Q: How can a small helical binder cover a site where greasy methionines and leucines lie among acidic, basic and amide side chains? The target is an HPt domain-containing protein from Moraxella atlantae.

Target sequence: MLTNRLSGIDTPNQNIQITTPSAIDANMLAELQDLLGEDFSPMMHNFLADLQQGIDDLRSAKATNNNTVGHDIAHRLKGASLNLGANTLAKQCHAMQMLCQSGYIGESDGTLDTLIAQAKQVRAQLLAVLAS

Starting 64-residue minibinder: MMSRRFRELLEFLKRFARDDDPEGERAGATGNPELIDRAAAREQRRRLAELREHVAQVKAREAQ

A: It has to bury the hydrocarbon while giving polar groups partners to replace the water they lose. The starting design does this mainly with its first and third helices. All structures here, and all verdicts on binding, come from computation rather than measurement. Each round mutates the best design so far, called the parent.

Q: What comes of R to K at position 5 with R to P at position 52?

A: Predicted binding is greatly reduced, with no reliable docked structure. In the parent, R5 forms salt bridges with target E38 and D39, while R52 pairs with target E31 and rests on L35. Lysine keeps its charge, but proline has none and may distort helix 3.

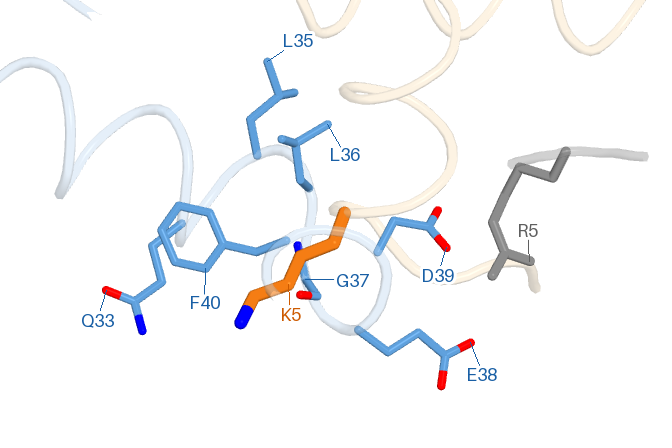
R to K at position 5, overlaid on the parent's pose near target E38 and D39, with the old side chain gray, the new orange and target residues blue. Each close-up shows one of several predicted models, with close polar atoms joined by dashes; a bond that most other predictions lack is treated as absent in the text.

Q: And M to I at position 1 with R to W at position 52?

A: This is expected to be a much weaker binder, and its placement is uncertain. Binder M1 has no steady contact, so suspicion falls on tryptophan, which cannot replace the salt bridge to target E31.

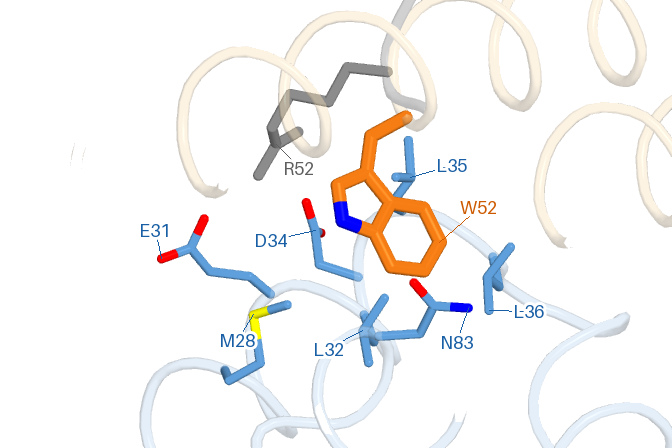
R to W at position 52, overlaid on the parent's pose near target E31 and L35.

Q: What about L to S at position 13 with L to V at position 48?

A: Predicted affinity falls. Serine adds a hydrogen bond to target N83 but gives up packing against M43, and valine keeps target M28 but no longer reaches E31. Both shorter side chains probably loosen the fit.

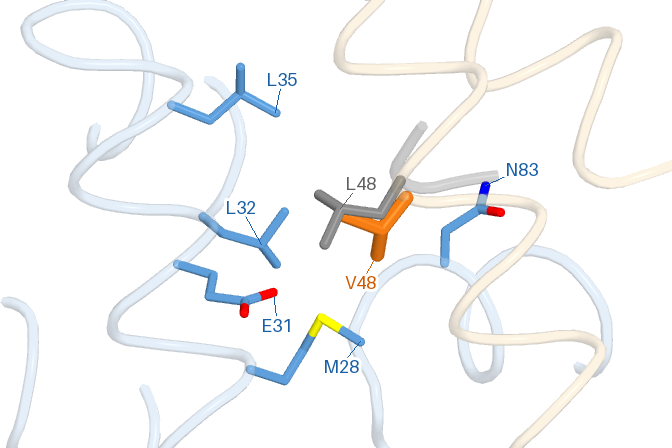
L to V at position 48, beside target M28 and E31.

Q: L to Q at position 13, with A to Q at position 17?

A: Predicted binding is essentially unchanged, so the parent stays. Like leucine, binder Q13 reaches target M43, suggesting that length matters there. Binder Q17 keeps target A80 and trades G79 for R76.

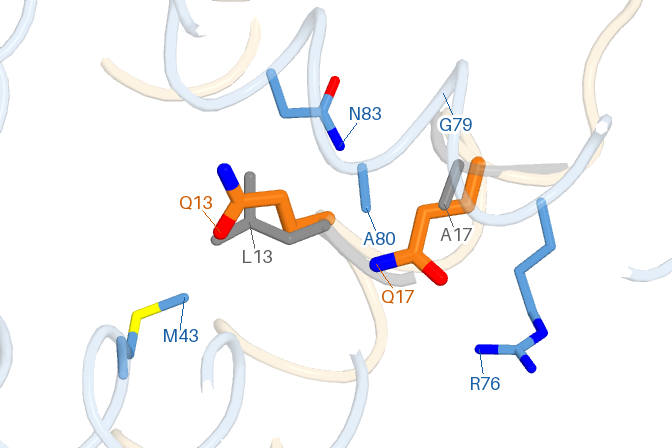
L to Q at position 13 and A to Q at position 17, with target M43, R76 and A80.

Q: How does L to V at position 48 fare with K to L at position 59?

A: The modelled interaction gets far weaker, and no dependable complex emerges. Binder L48 lies against target M28 and E31, whereas binder K59 only grazes target L35. Valine may again cost packing, but the contacts don't explain so large a drop.

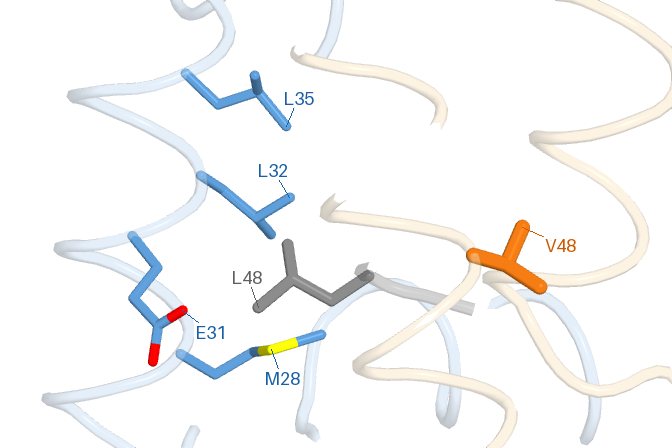
L to V at position 48, overlaid on the parent's pose near target M28 and E31.

Q: R to G at position 18, with D to N at position 21?

A: The variant is predicted to bind more weakly. Before and after, these positions only brush the target, near H75 and L82 respectively, so contacts say little. Glycine's flexibility may destabilize helix 1.

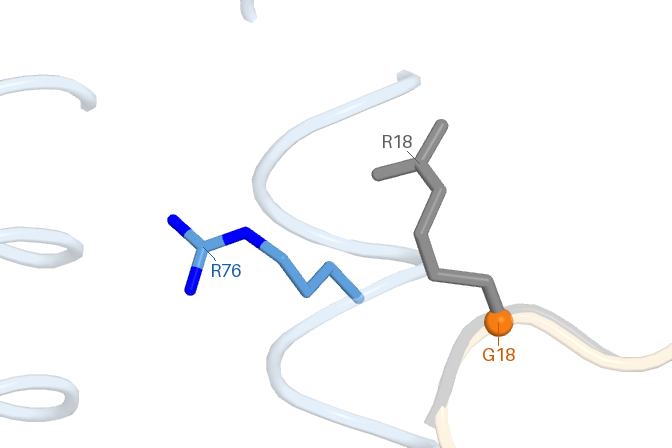
R to G at position 18, near target R76.

Q: What follows from A to L at position 17 with R to K at position 47?

A: Predicted affinity falls sharply, leaving no trustworthy binding mode. Binder A17 sits against target G79 and A80, and binder R47 hydrogen-bonds to target N83 and the G79 backbone. Lysine may fail to span both partners, or leucine may fit poorly.

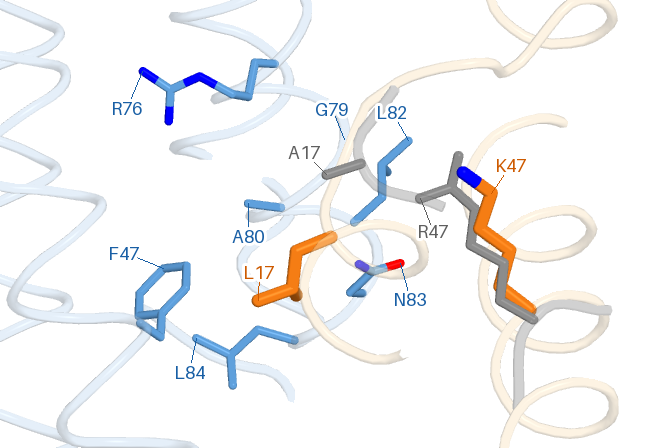
A to L at position 17 and R to K at position 47, overlaid on the parent's pose near target G79, A80 and N83.

Q: And L to W at position 9 alone?

A: It is predicted to bind much more weakly, with no convincing placement. Binder L9 fits against target D39 and M43, where the large indole ring probably lacks room.

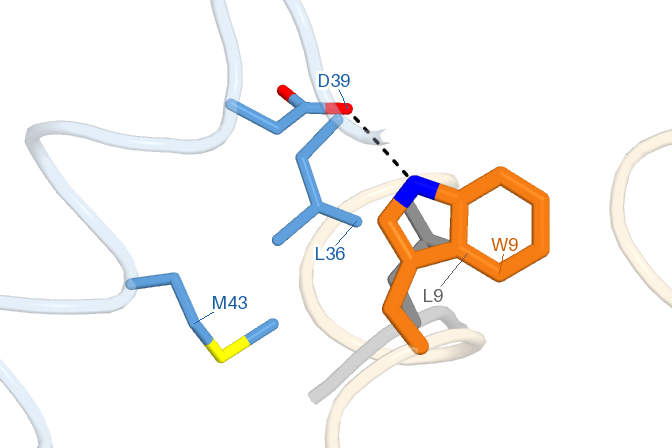
L to W at position 9, with target L36, D39 and M43.

Q: What about Q to S at position 44?

A: Predicted binding is improved, and this becomes the parent. Serine keeps the contact with target L82 and the hydrogen bond to N87, and adds M28. Binder A40 now meets target N87, and binder R45 gains target M28 and a salt bridge to D25, though binder L9 loses target M43. The smaller side chain may let helix 3 settle closer.

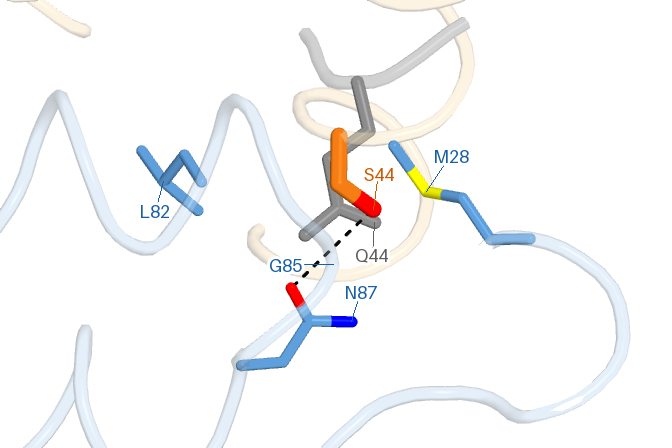
Q to S at position 44, among target M28, L82 and N87.

Q: F to Y at position 6, with L to K at position 51?

A: A far weaker binder is expected, without a reliable docking arrangement. Binder F6 covers target D39, P42 and M43, and binder L51 covers target L35. Burying a hydroxyl or a charge on these largely nonpolar patches is probably costly.

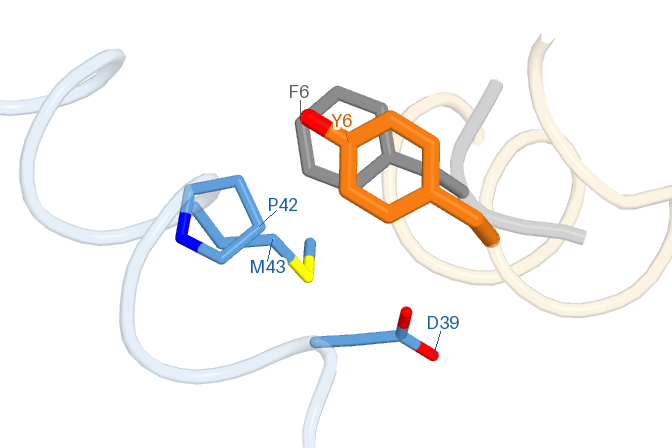
F to Y at position 6, beside target D39, P42 and M43.

Q: How about K to R at position 14 with D to R at position 19?

A: The pair is predicted to bind more tightly and is carried forward. Binder K14 hardly reaches target N46 and D50, but R14 hydrogen-bonds to the first and forms a salt bridge with the second. Binder L10 also gains target M43. Position 19 only skims target H75 either way, so R14 is the likelier contributor, though it is not tested alone.

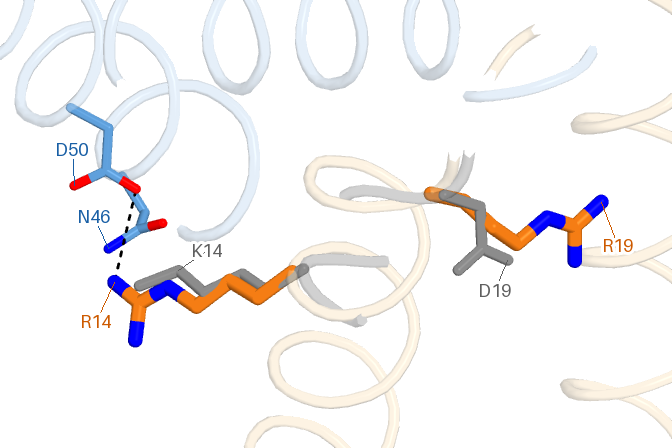
K to R at position 14 and D to R at position 19, with target N46 and D50.

Q: F to Y at position 16, with D to A at position 21?

A: The modelled interaction gets weaker. In this parent, F16 lies against target N83 and D21 against target L82. Tyrosine makes only glancing contact and alanine has no steady partner, so either loss could be responsible.

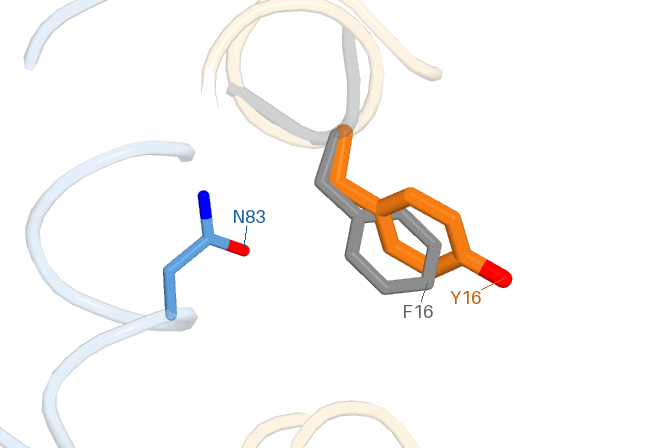
F to Y at position 16, beside target N83.

Q: And D to F at position 21 with S to T at position 44?

A: Predicted binding is greatly reduced. Phenylalanine still meets target L82. Threonine keeps target M28 and adds G85, but loses L82 and the N87 hydrogen bond, perhaps because its extra methyl turns the hydroxyl away.

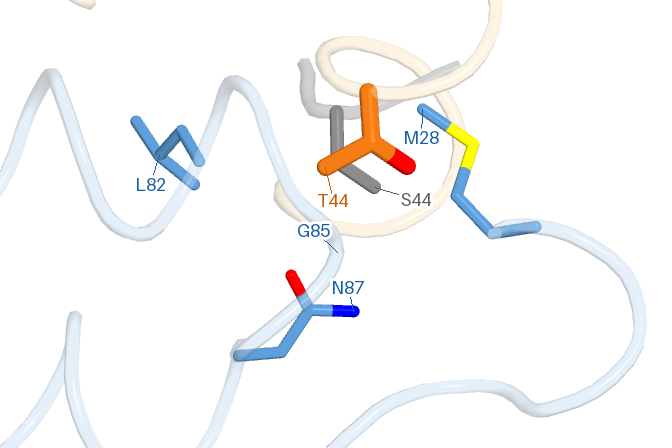
S to T at position 44, among target M28, L82, G85 and N87.

Q: What does A to N at position 17 do?

A: Predicted affinity falls. Asparagine trades target G79 for R76 and adds hydrogen bonds to N83 and the A80 backbone, while binder S44 swaps packing on target L82 for a bond to its backbone. The new bonds may not repay the cost of stripping water from this short amide.

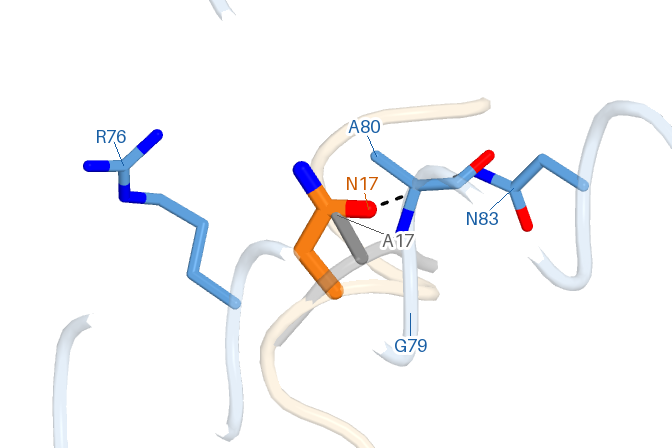
A to N at position 17, with target R76, G79, A80 and N83.

Q: F to L at position 16, with G to A at position 28?

A: The modelled interaction gets stronger, and both mutations join the parent. Leucine preserves the contact with target N83, while alanine rests on target H94, which glycine scarcely reaches. Alanine may also steady helix 2, but the two mutations' effects cannot be separated.

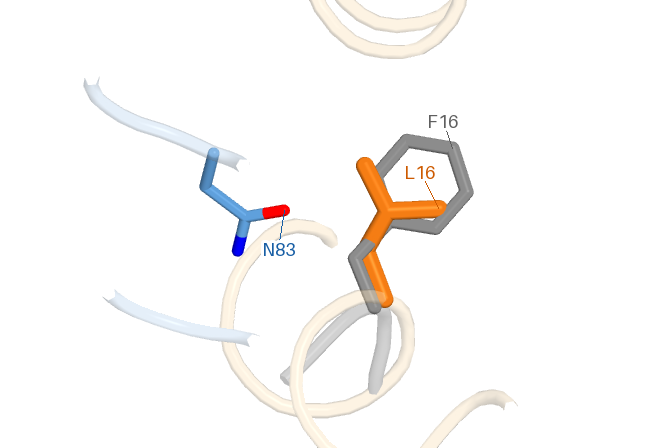
F to L at position 16, beside target N83.

Q: What about D to Y at position 37 with L to W at position 51?

A: This is expected to be a weaker binder. Tryptophan spreads from target L35 onto L32 and L36 as well, while tyrosine exchanges the salt bridge with target K91 for contacts with N87 and T88. The lost charge pair or the added bulk may outweigh the wider packing.

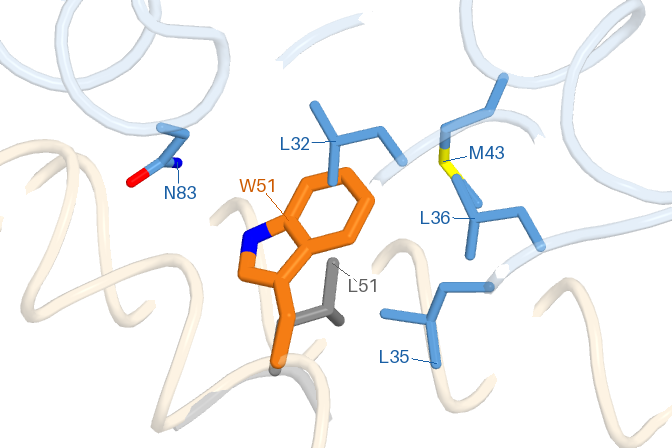
L to W at position 51, near target L32, L35 and L36.

Q: And L to N at position 48 with R to I at position 52?

A: Predicted binding is reduced. Asparagine keeps target M28 and hydrogen-bonds to E31 but loses L32. Isoleucine keeps target L35 but drops the E31 salt bridge. A neutral hydrogen bond seems a poor substitute for both.

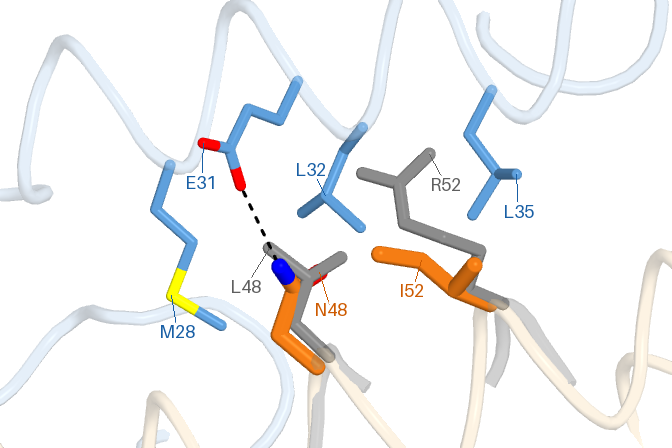
L to N at position 48 and R to I at position 52, with target M28, E31, L32 and L35.

Q: Which design comes out best overall?

A: The one combining Q to S at position 44, K to R at position 14, D to R at position 19, F to L at position 16 and G to A at position 28. It is predicted to bind much more tightly than the start, with a confidently modelled interface.

Its sequence: MMSRRFRELLEFLRRLARRDDPEGERAAATGNPELIDRAAARESRRRLAELREHVAQVKAREAQ

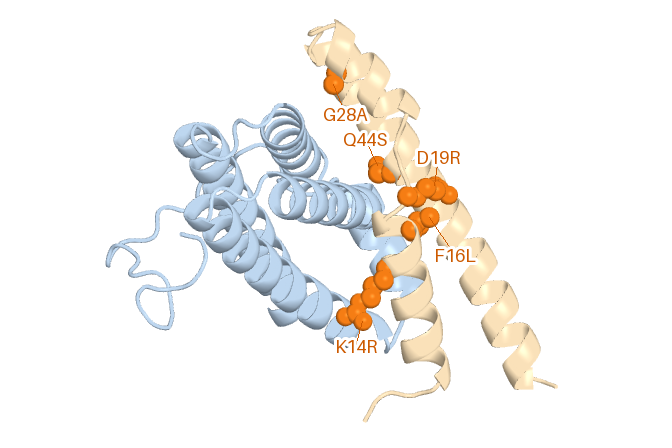
The whole final complex, with the target pale blue, the binder pale orange and side chains that differ from the start as orange spheres.

Q: So what does this target want from a binder?

A: The predictions favor nonpolar side chains on its methionines and leucines: binder F6, L10 and L13 around target M43, and binder L48, L51 and V55 along target M28, L32 and L35. Around these they favor complementary charges, with binder R5, R14 and R52 facing target E38/D39, D50 and E31, and binder E25 and D37 facing target K78 and K91. Binder R47 supplies hydrogen bonds to target G79 and N83, with binder L16 alongside. Small residues appear to suit the close approaches: serine at binder position 44 and alanine at 17 and 28.

The predictions most directly disfavor tryptophan at binder position 9 and asparagine at 17. Paired mutations also suggest avoiding broken salt bridges, shortened leucines at 13 and 48, charge on the nonpolar patches, and new glycine or proline within helices. An extra contact does not by itself raise predicted affinity.